Biochemist: What are we starting from?

Structural biologist: A nanobody, numbered sequentially along its chain, against the starvation-inducible DNA-binding protein from Cohnella. All structures and outcomes here are predicted, not measured.

Biochemist: The target sequence is: MPKIQNNLNQNLADWSVIYFKLHHFHWYVKGPHFQTLHLKFEELYDFAAISLDEVAERILSIGGKPASTMKEYLSLTKVKEGGDETKDVDMVKAVIDDFILLTNGLNETMELAEEAGDAPTADLLTKQVEALQKHIWMLSATAGINVPTKVKA

The starting nanobody is: QVQLVESGGGLVQAGGSLRLACIASGRTSIINIMAWFRQAPGKEREFVAAIWRALGIAYYGESVKGRFTISRDNAKNTVYLQMNRLKPEDTAVYFCAAHKKFSLEVGYEDDYDFWGQGTQVTVSS

Backbone model:
């Protein structure tokens, strides 16, 4: 399979596992931010549903075969499944980490698409990266994550 | 793969302003974060400011908050540092840096993949 299709399938698997992980957080979140986070996790899994379908359909449109079973997704994904988070803020941090991982995975696929002159793939993934970074920013503010500014020797 | 070139340094009196520019060339599509660091003589390199290239969200070191502004022009692959109300303590070589991977940890110099040569800023009393 071409390198672009392999990377898109990695991205699809990550999106798909994040989609189910966000449902887990939506159902299990408790704590002082429950009402806000319950709705936010739903917003985010709706975003993941649209995004995974865009990637799968791009794979089809370039003559590839999208991964489409849970077994395939779990074998390909780099995303850790949910279930270990004990506090609402830990769930938010896990989503931030997963979105960062996915952002970097999409950037790798964009690099391959640009090298191959596949502008439609690069354009799709650019839009997904921009949306992901916006969600990371908003989630970071929600979790009270401040950027460390310390200089290392 | 990526080259960074700083400009705009020079000599300025305390209370004055300078604007630094950093132009990126090469495979700039792989850059997610750009930053400024500075190093005064005999001191460790210090984080000044960083910007997320895509969204333009900025972060600042404590010593420069409220005085310095980082901005970007993605069409020109350029990042700017507007430095206002300059103090003699701001005297340093200012370095542009770029981070290939996207991260929330913007202040650690070891994480930056590409560096410019630096531009001297001197603030006289």
């Amino acid at each position: 399979m071409p390198k672009i299709q392999n990377n898109l399938n990695q991205n699809l698997a990550d999106w798909s596992v994040i989609y189910f992980k966000l449902h887990h957080f939506h159902w299990y979140v408790k704590g002082p931010h429950f009402q806000t986070l319950h709705l936010k996790f739903e917003e985010l899994y709706d975003f993941a549903a649209i995004s995974l379908d865009e990637v799968a359909e791009r794979i089809l449109s370039i003559g590839g075969k999208p991964a489409s079973t849970m077994k395939e997704y779990l074998s390909l994904t780099k995303v850790k499944e949910g279930g270990d988070e004990t506090k609402d803020v830990d769930m938010v941090k896990a989503v931030i980490d997963d979105f960062i991982l996915l952002t970097n995975g999409l950037n790798e696929t964009m690099e391959l698409a640009e090298e191959a002159g596949d502008a439609p793939t690069a354009d799709l993934l650019t839009k997904q990266v921009e949306a992901l970074q916006k969600h990371i920013w908003m989630l970071s503010a929600t979790a009270g994550i401040n950027v460390p500014t310390k200089v290392k020797a | 793969q990526v080259q960074l070139v700083e400009s705009g340094g020079g000599l300025v009196q305390a209370g004055g302003s300078l604007r630094l520019a950093c132009i990126a060339s090469g495979r700039t599509s792989i850059i997610n974060i750009m930053a400024w660091f500075r190093q005064a003589p005999g001191k460790e390199r210090e984080f000044v400011a960083a910007i997320w290239r895509a969204l333009g969200i900025a972060y600042y070191g404590e010593s420069v908050k409220g005085r310095f502004t980082i901005s970007r022009d993605n069409a020109k692959n350029t990042v700017y540092l507007q430095m206002n109300r300059l103090k003699p303590e701001d005297t340093a070589v200012y370095f542009c840096a770029a981070h290939k991977k996207f991260s929330l940890e913007v202040g650690y110099e070891d994480d930056y993949d590409f560096w410019g040569q630096g531009t001297q800023v001197t603030v006289s009393s």

How does it sit?

Structural biologist: Across a helical face. In CDR1, R27 forms salt bridges with target E111 and E115, and S29 hydrogen-bonds to target E114. In CDR2, W52 and I57 rest against target W137, and L55 against target Q133 and K134. CDR3 lays F102 and L104 over target I100 and I136, and its later residues meet the target's C-terminal tail.

Biochemist: What does the first round, R27W/S29D/D110W, do?

Structural biologist: It scores below the starting design, which stays the parent. The model cannot place the variant reliably. R27W removes the charge paired with target E111 and E115, and S29D puts an acid beside target E114, so the acidic patch plausibly disfavors both. Binder D110 has no lasting contact to lose.

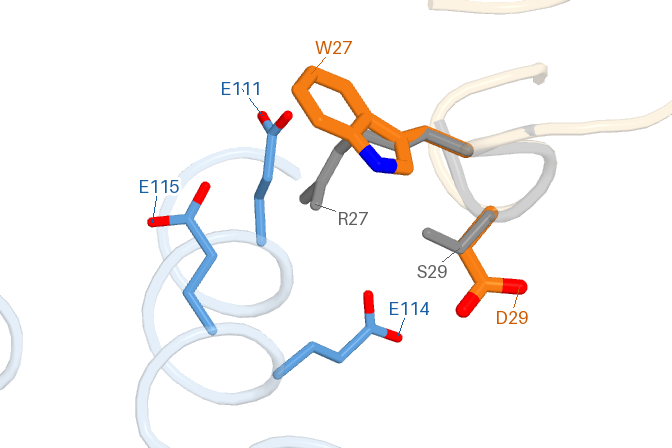
R27W and S29D overlaid on the parent's pose near target E111, E114 and E115, with old side chains gray, new ones orange and target residues blue. Each close-up shows one of several predicted models, with close polar atoms joined by dashes; the text goes by what most predictions agree on, which may be fewer bonds.

Biochemist: And S29Y/L55D/V106M?

Structural biologist: Predicted binding is reduced, again with no trustworthy placement. In the parent, S29 bonds to target E114, L55 covers target Q133 and K134, and V106 touches target V147. Aspartate is a poor replacement for leucine's nonpolar surface, but any of the substitutions could be responsible.

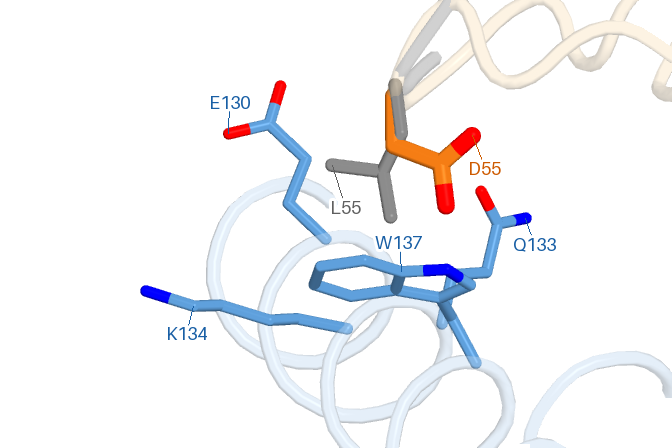
L55D overlaid on the parent's pose, with target E130, Q133, K134 and W137.

Biochemist: What about L104A/E105R/Y108F in CDR3?

Structural biologist: That is computed to be unfavorable, and its binding geometry is uncertain. Alanine probably cannot cover target I100 and I136 as L104 does, though the substitutions also alter the residues touching target P148 and K152.

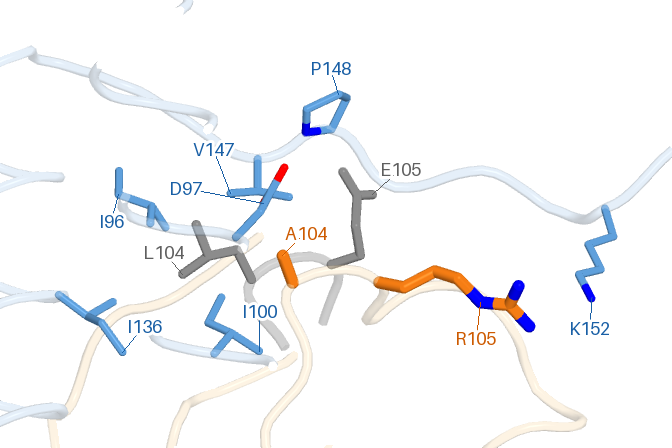
L104A and E105R, with target I100, I136, P148 and their neighbors.

Biochemist: How does G107T/E109W fare?

Structural biologist: Predicted binding is essentially unchanged, so the parent stays. Where glycine only grazes the tail, T107 hydrogen-bonds to the backbone of target K150. Binder W52 also reaches target Q133, but contacts with target P148 and T149 disappear, perhaps offsetting the gains. Neither residue at binder position 109 engages the target steadily.

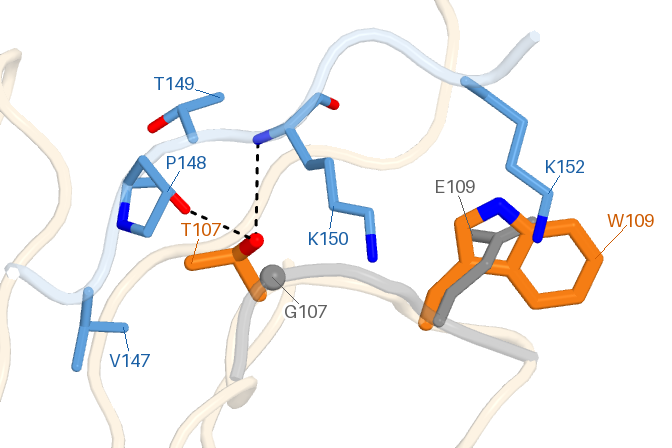
G107T and E109W, with target V147, P148, T149, K150 and K152.

Biochemist: What happens with S29R/A54S?

Structural biologist: It scores far above the parent and replaces it. Serine offered a hydrogen bond to target E114. The longer, positive R29 forms salt bridges with target E114 and D123, lies along M110, and hydrogen-bonds to T126 and the A122 backbone. In CDR2, A54 only brushed target Q133, whereas S54 hydrogen-bonds to it and touches E130. Arginine looks like the larger contributor, but the pair is not separated.

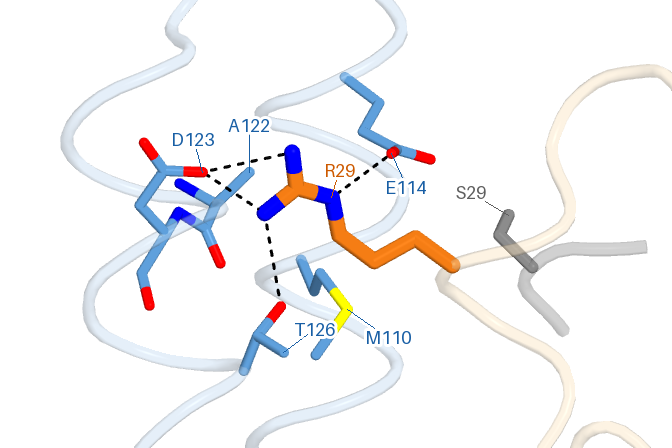
S29R, with target M110, E114, A122, D123 and T126.

Biochemist: Then R29N/G107L?

Structural biologist: By the model, that is much less likely to bind. N29 still hydrogen-bonds to target E114, but the salt bridges and the reach to D123 are gone. L107 finds no steady partner. This suggests that position 29 needs length and charge as well as polarity.

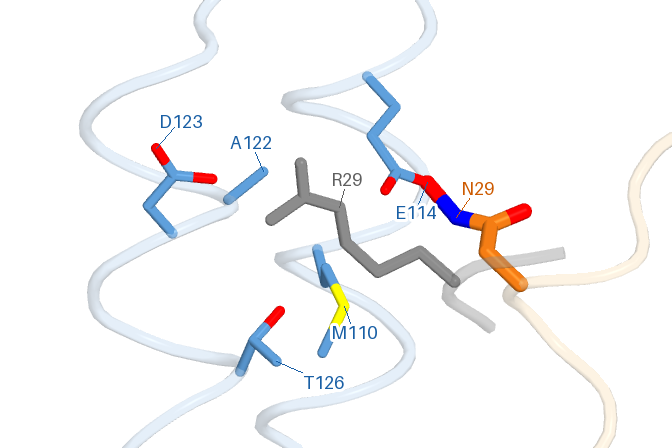
R29N, with target M110, E114, A122, D123 and T126.

Biochemist: What comes of Y59F/L104H?

Structural biologist: Predicted binding is sharply reduced, and the model settles on no clear arrangement. Y59 touches target V147 and loses only its hydroxyl. L104 sits among target I100, I136 and V147, so a polar histidine there is the likelier problem.

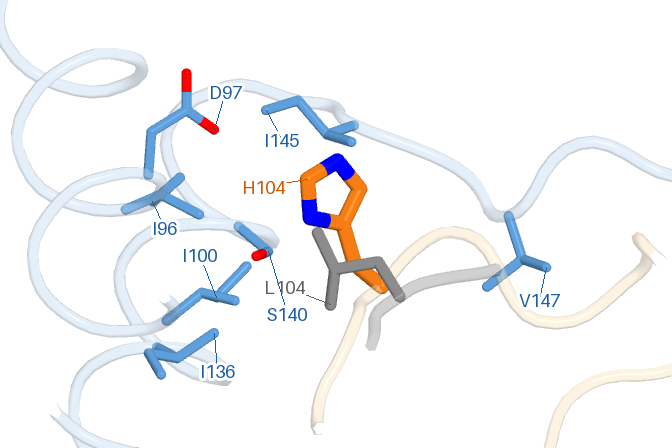
L104H, with target I100, I136, V147 and surrounding residues.

Biochemist: And K101R/Y108T?

Structural biologist: It scores level with the parent, which is kept. R101 lies more fully against target N104 than lysine does, while T108 gives up tyrosine's contact with target K150. Either both matter little or they cancel.

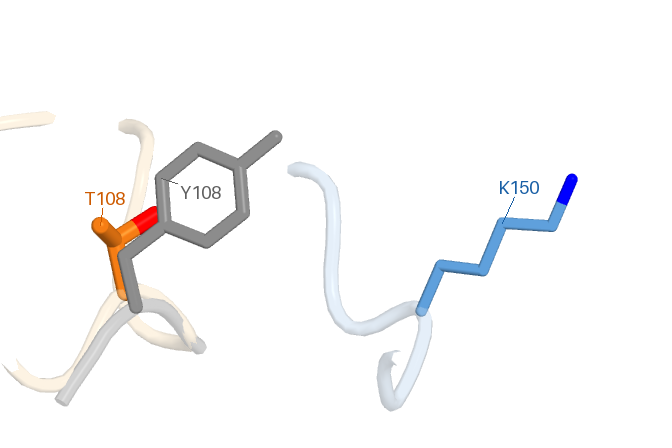
Y108T, with target K150.

Biochemist: Suppose the substitutions are K100R/L104V.

Structural biologist: The variant scores below the parent. R100 preserves the salt bridge to target E111, but the shorter V104 keeps target I100 while losing I136 and V147. The hydrogen bond from S54 to target Q133 also goes. Thinner coverage of the hydrophobic patch is a plausible cause.

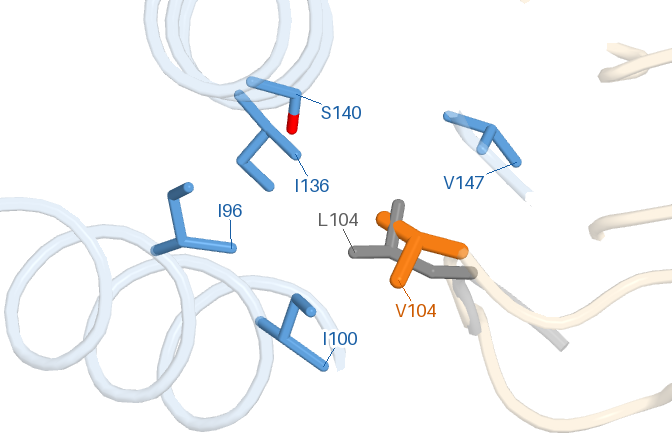
L104V, with target I96, I100, I136, S140 and V147.

Biochemist: What about R27D/F102I?

Structural biologist: It is computed to be strongly unfavorable, with no dependable docking. R27D turns a salt bridge with target E115 into likely repulsion. F102I removes the ring spanning target I100, T103, Q133 and I136. Either could be costly.

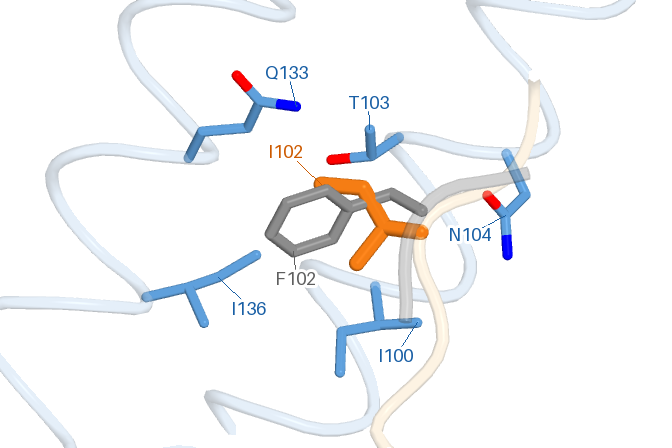
F102I, with target I100, T103, N104, Q133 and I136.

Biochemist: How does R29Y/G107R/Y108W compare?

Structural biologist: Predicted binding is reduced. Y29 leans against target E114 and E115 but cannot reproduce arginine's salt bridges, and S54 loses its bond to target Q133. In the tail, R107 picks up target V147 and W108 adds K152, which apparently does not compensate.

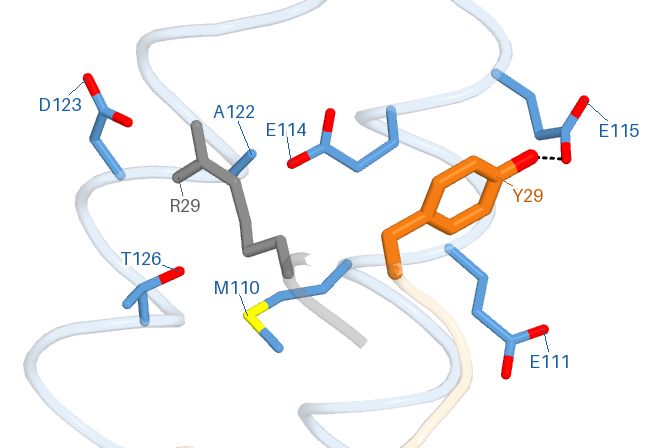
R29Y, with target M110, E114, E115, D123 and nearby residues.

Biochemist: And N32L/I57V/K101N?

Structural biologist: Predicted binding is greatly improved, and this becomes the parent. N32 hydrogen-bonded to target Q133, whereas L32 nestles against target N107. Nearby, binder I30 gains a backbone hydrogen bond to target N107 and contact with M110. V57 still meets target W137, and N101, like lysine, only skims target N104. CDR1 may be seating better, though no substitution can be credited alone.

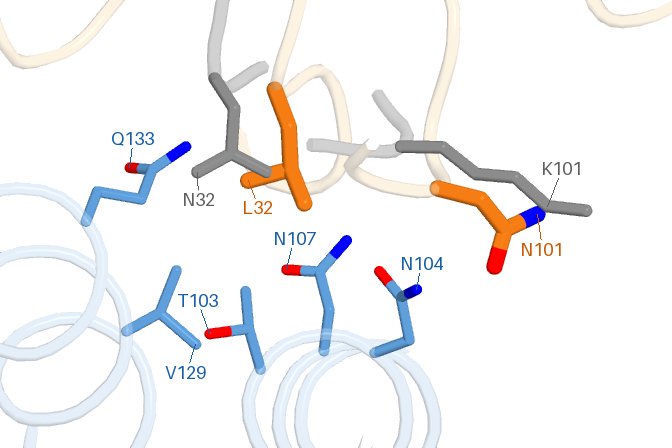
N32L and K101N, with target T103, N104, N107, V129 and Q133.

Biochemist: What does R29Y/L55E do on that background?

Structural biologist: It scores far below the parent. Y29 still touches target M110 and E114 but forfeits the salt bridges and the bond to the A122 backbone. E55 retains target K134 while losing Q133 and W137. Despite that nearby lysine, leucine's nonpolar bulk may be more useful than an acid.

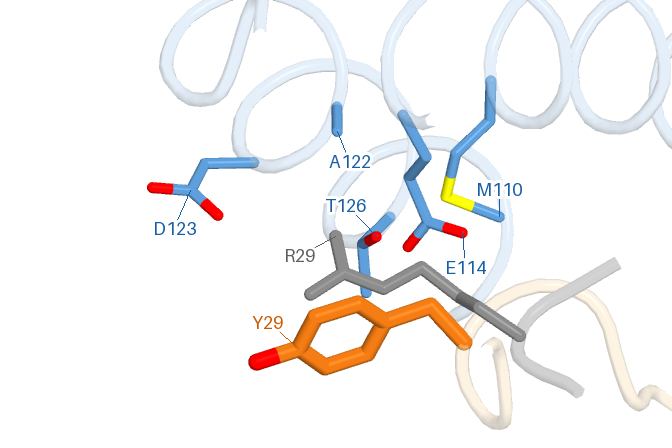
R29Y, with target M110, E114, A122, D123 and T126.

Biochemist: What about L32V/G56K/N101Y?

Structural biologist: The model makes it far less likely to bind. V32 scarcely reaches target N107, and I30 loses its backbone bond there along with its M110 contact. Y101 gains contact with target N104, and K56 holds nothing steadily. This fits the idea that leucine's length helps seat CDR1, although the other substitutions may contribute.

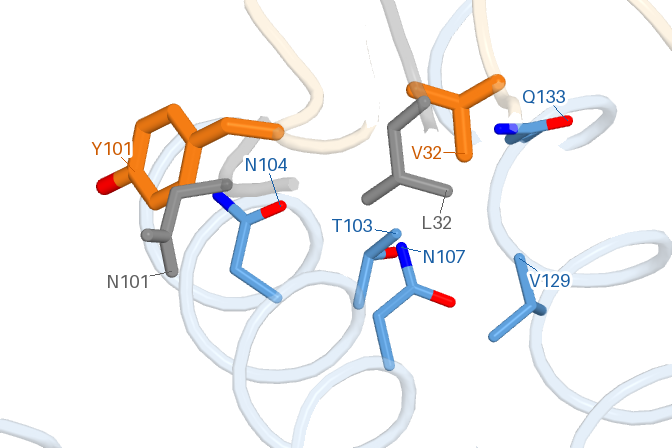
L32V and N101Y, with target T103, N104, N107, V129 and Q133.

Biochemist: And L55I/K100R/N101G?

Structural biologist: Predicted binding is about the same, and the parent is retained. I55 covers target Q133, K134 and W137 as leucine does. R100 keeps the salt bridge to target E111 and the backbone bond to N107, while position 101 remains peripheral. The important chemistry seems preserved.

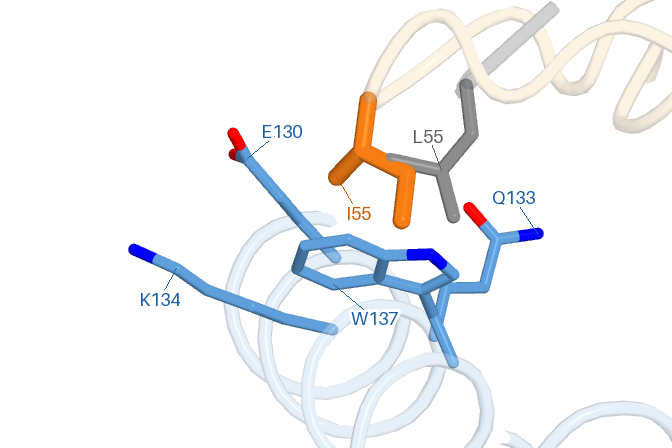
L55I, with target E130, Q133, K134 and W137.

Biochemist: How does G56F/F102H turn out?

Structural biologist: It is computed to be unfavorable. H102 keeps the backbone bond to target N104 and adds a hydrogen bond to Q133, but loses I100 and T103. F56 makes no stable contact. The new polar bond probably does not repay the lost hydrophobic coverage.

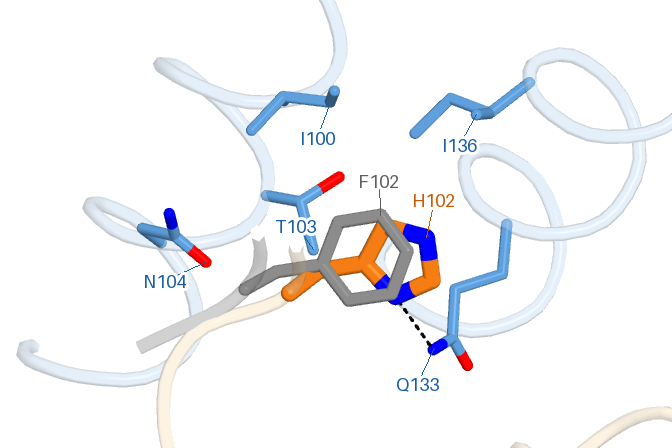
F102H, with target I100, T103, N104, Q133 and I136.

Biochemist: Which design is best overall?

Structural biologist: The one carrying S29R/A54S and N32L/I57V/K101N. It scores far above the start, and its interface is confidently predicted.

Its sequence is: QVQLVESGGGLVQAGGSLRLACIASGRTRIILIMAWFRQAPGKEREFVAAIWRSLGVAYYGESVKGRFTISRDNAKNTVYLQMNRLKPEDTAVYFCAAHKNFSLEVGYEDDYDFWGQGTQVTVSS

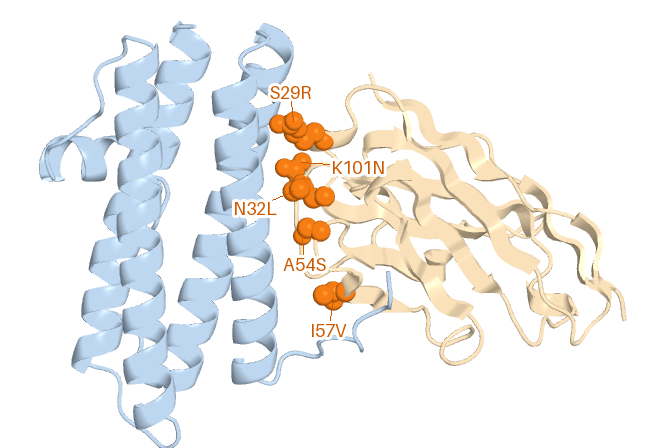
The final complex, with the target pale blue, the binder pale orange and side chains differing from the start as orange spheres.

Biochemist: So what does this target want from a binder?

Structural biologist: The predictions favor positive side chains facing its acidic patch: R29 reaching target E114 and D123, R27 at E115, and lysine or arginine at position 100 beside E111. They favor nonpolar coverage too, with F102 over target I100 and I136, L104 against I100, and W52, V57 and leucine or isoleucine at position 55 around W137. Between these patches, L32 and I30 meet target N107, and S54 bonds to Q133.

Most substitutions come in groups, so individual preferences are inferred. Still, the predictions argue against acids at binder positions 27, 29 and 55, replacing R29 with a neutral residue, shortening L32, and smaller or more polar residues at 102 and 104. Added contacts with the target's tail bring no evident benefit.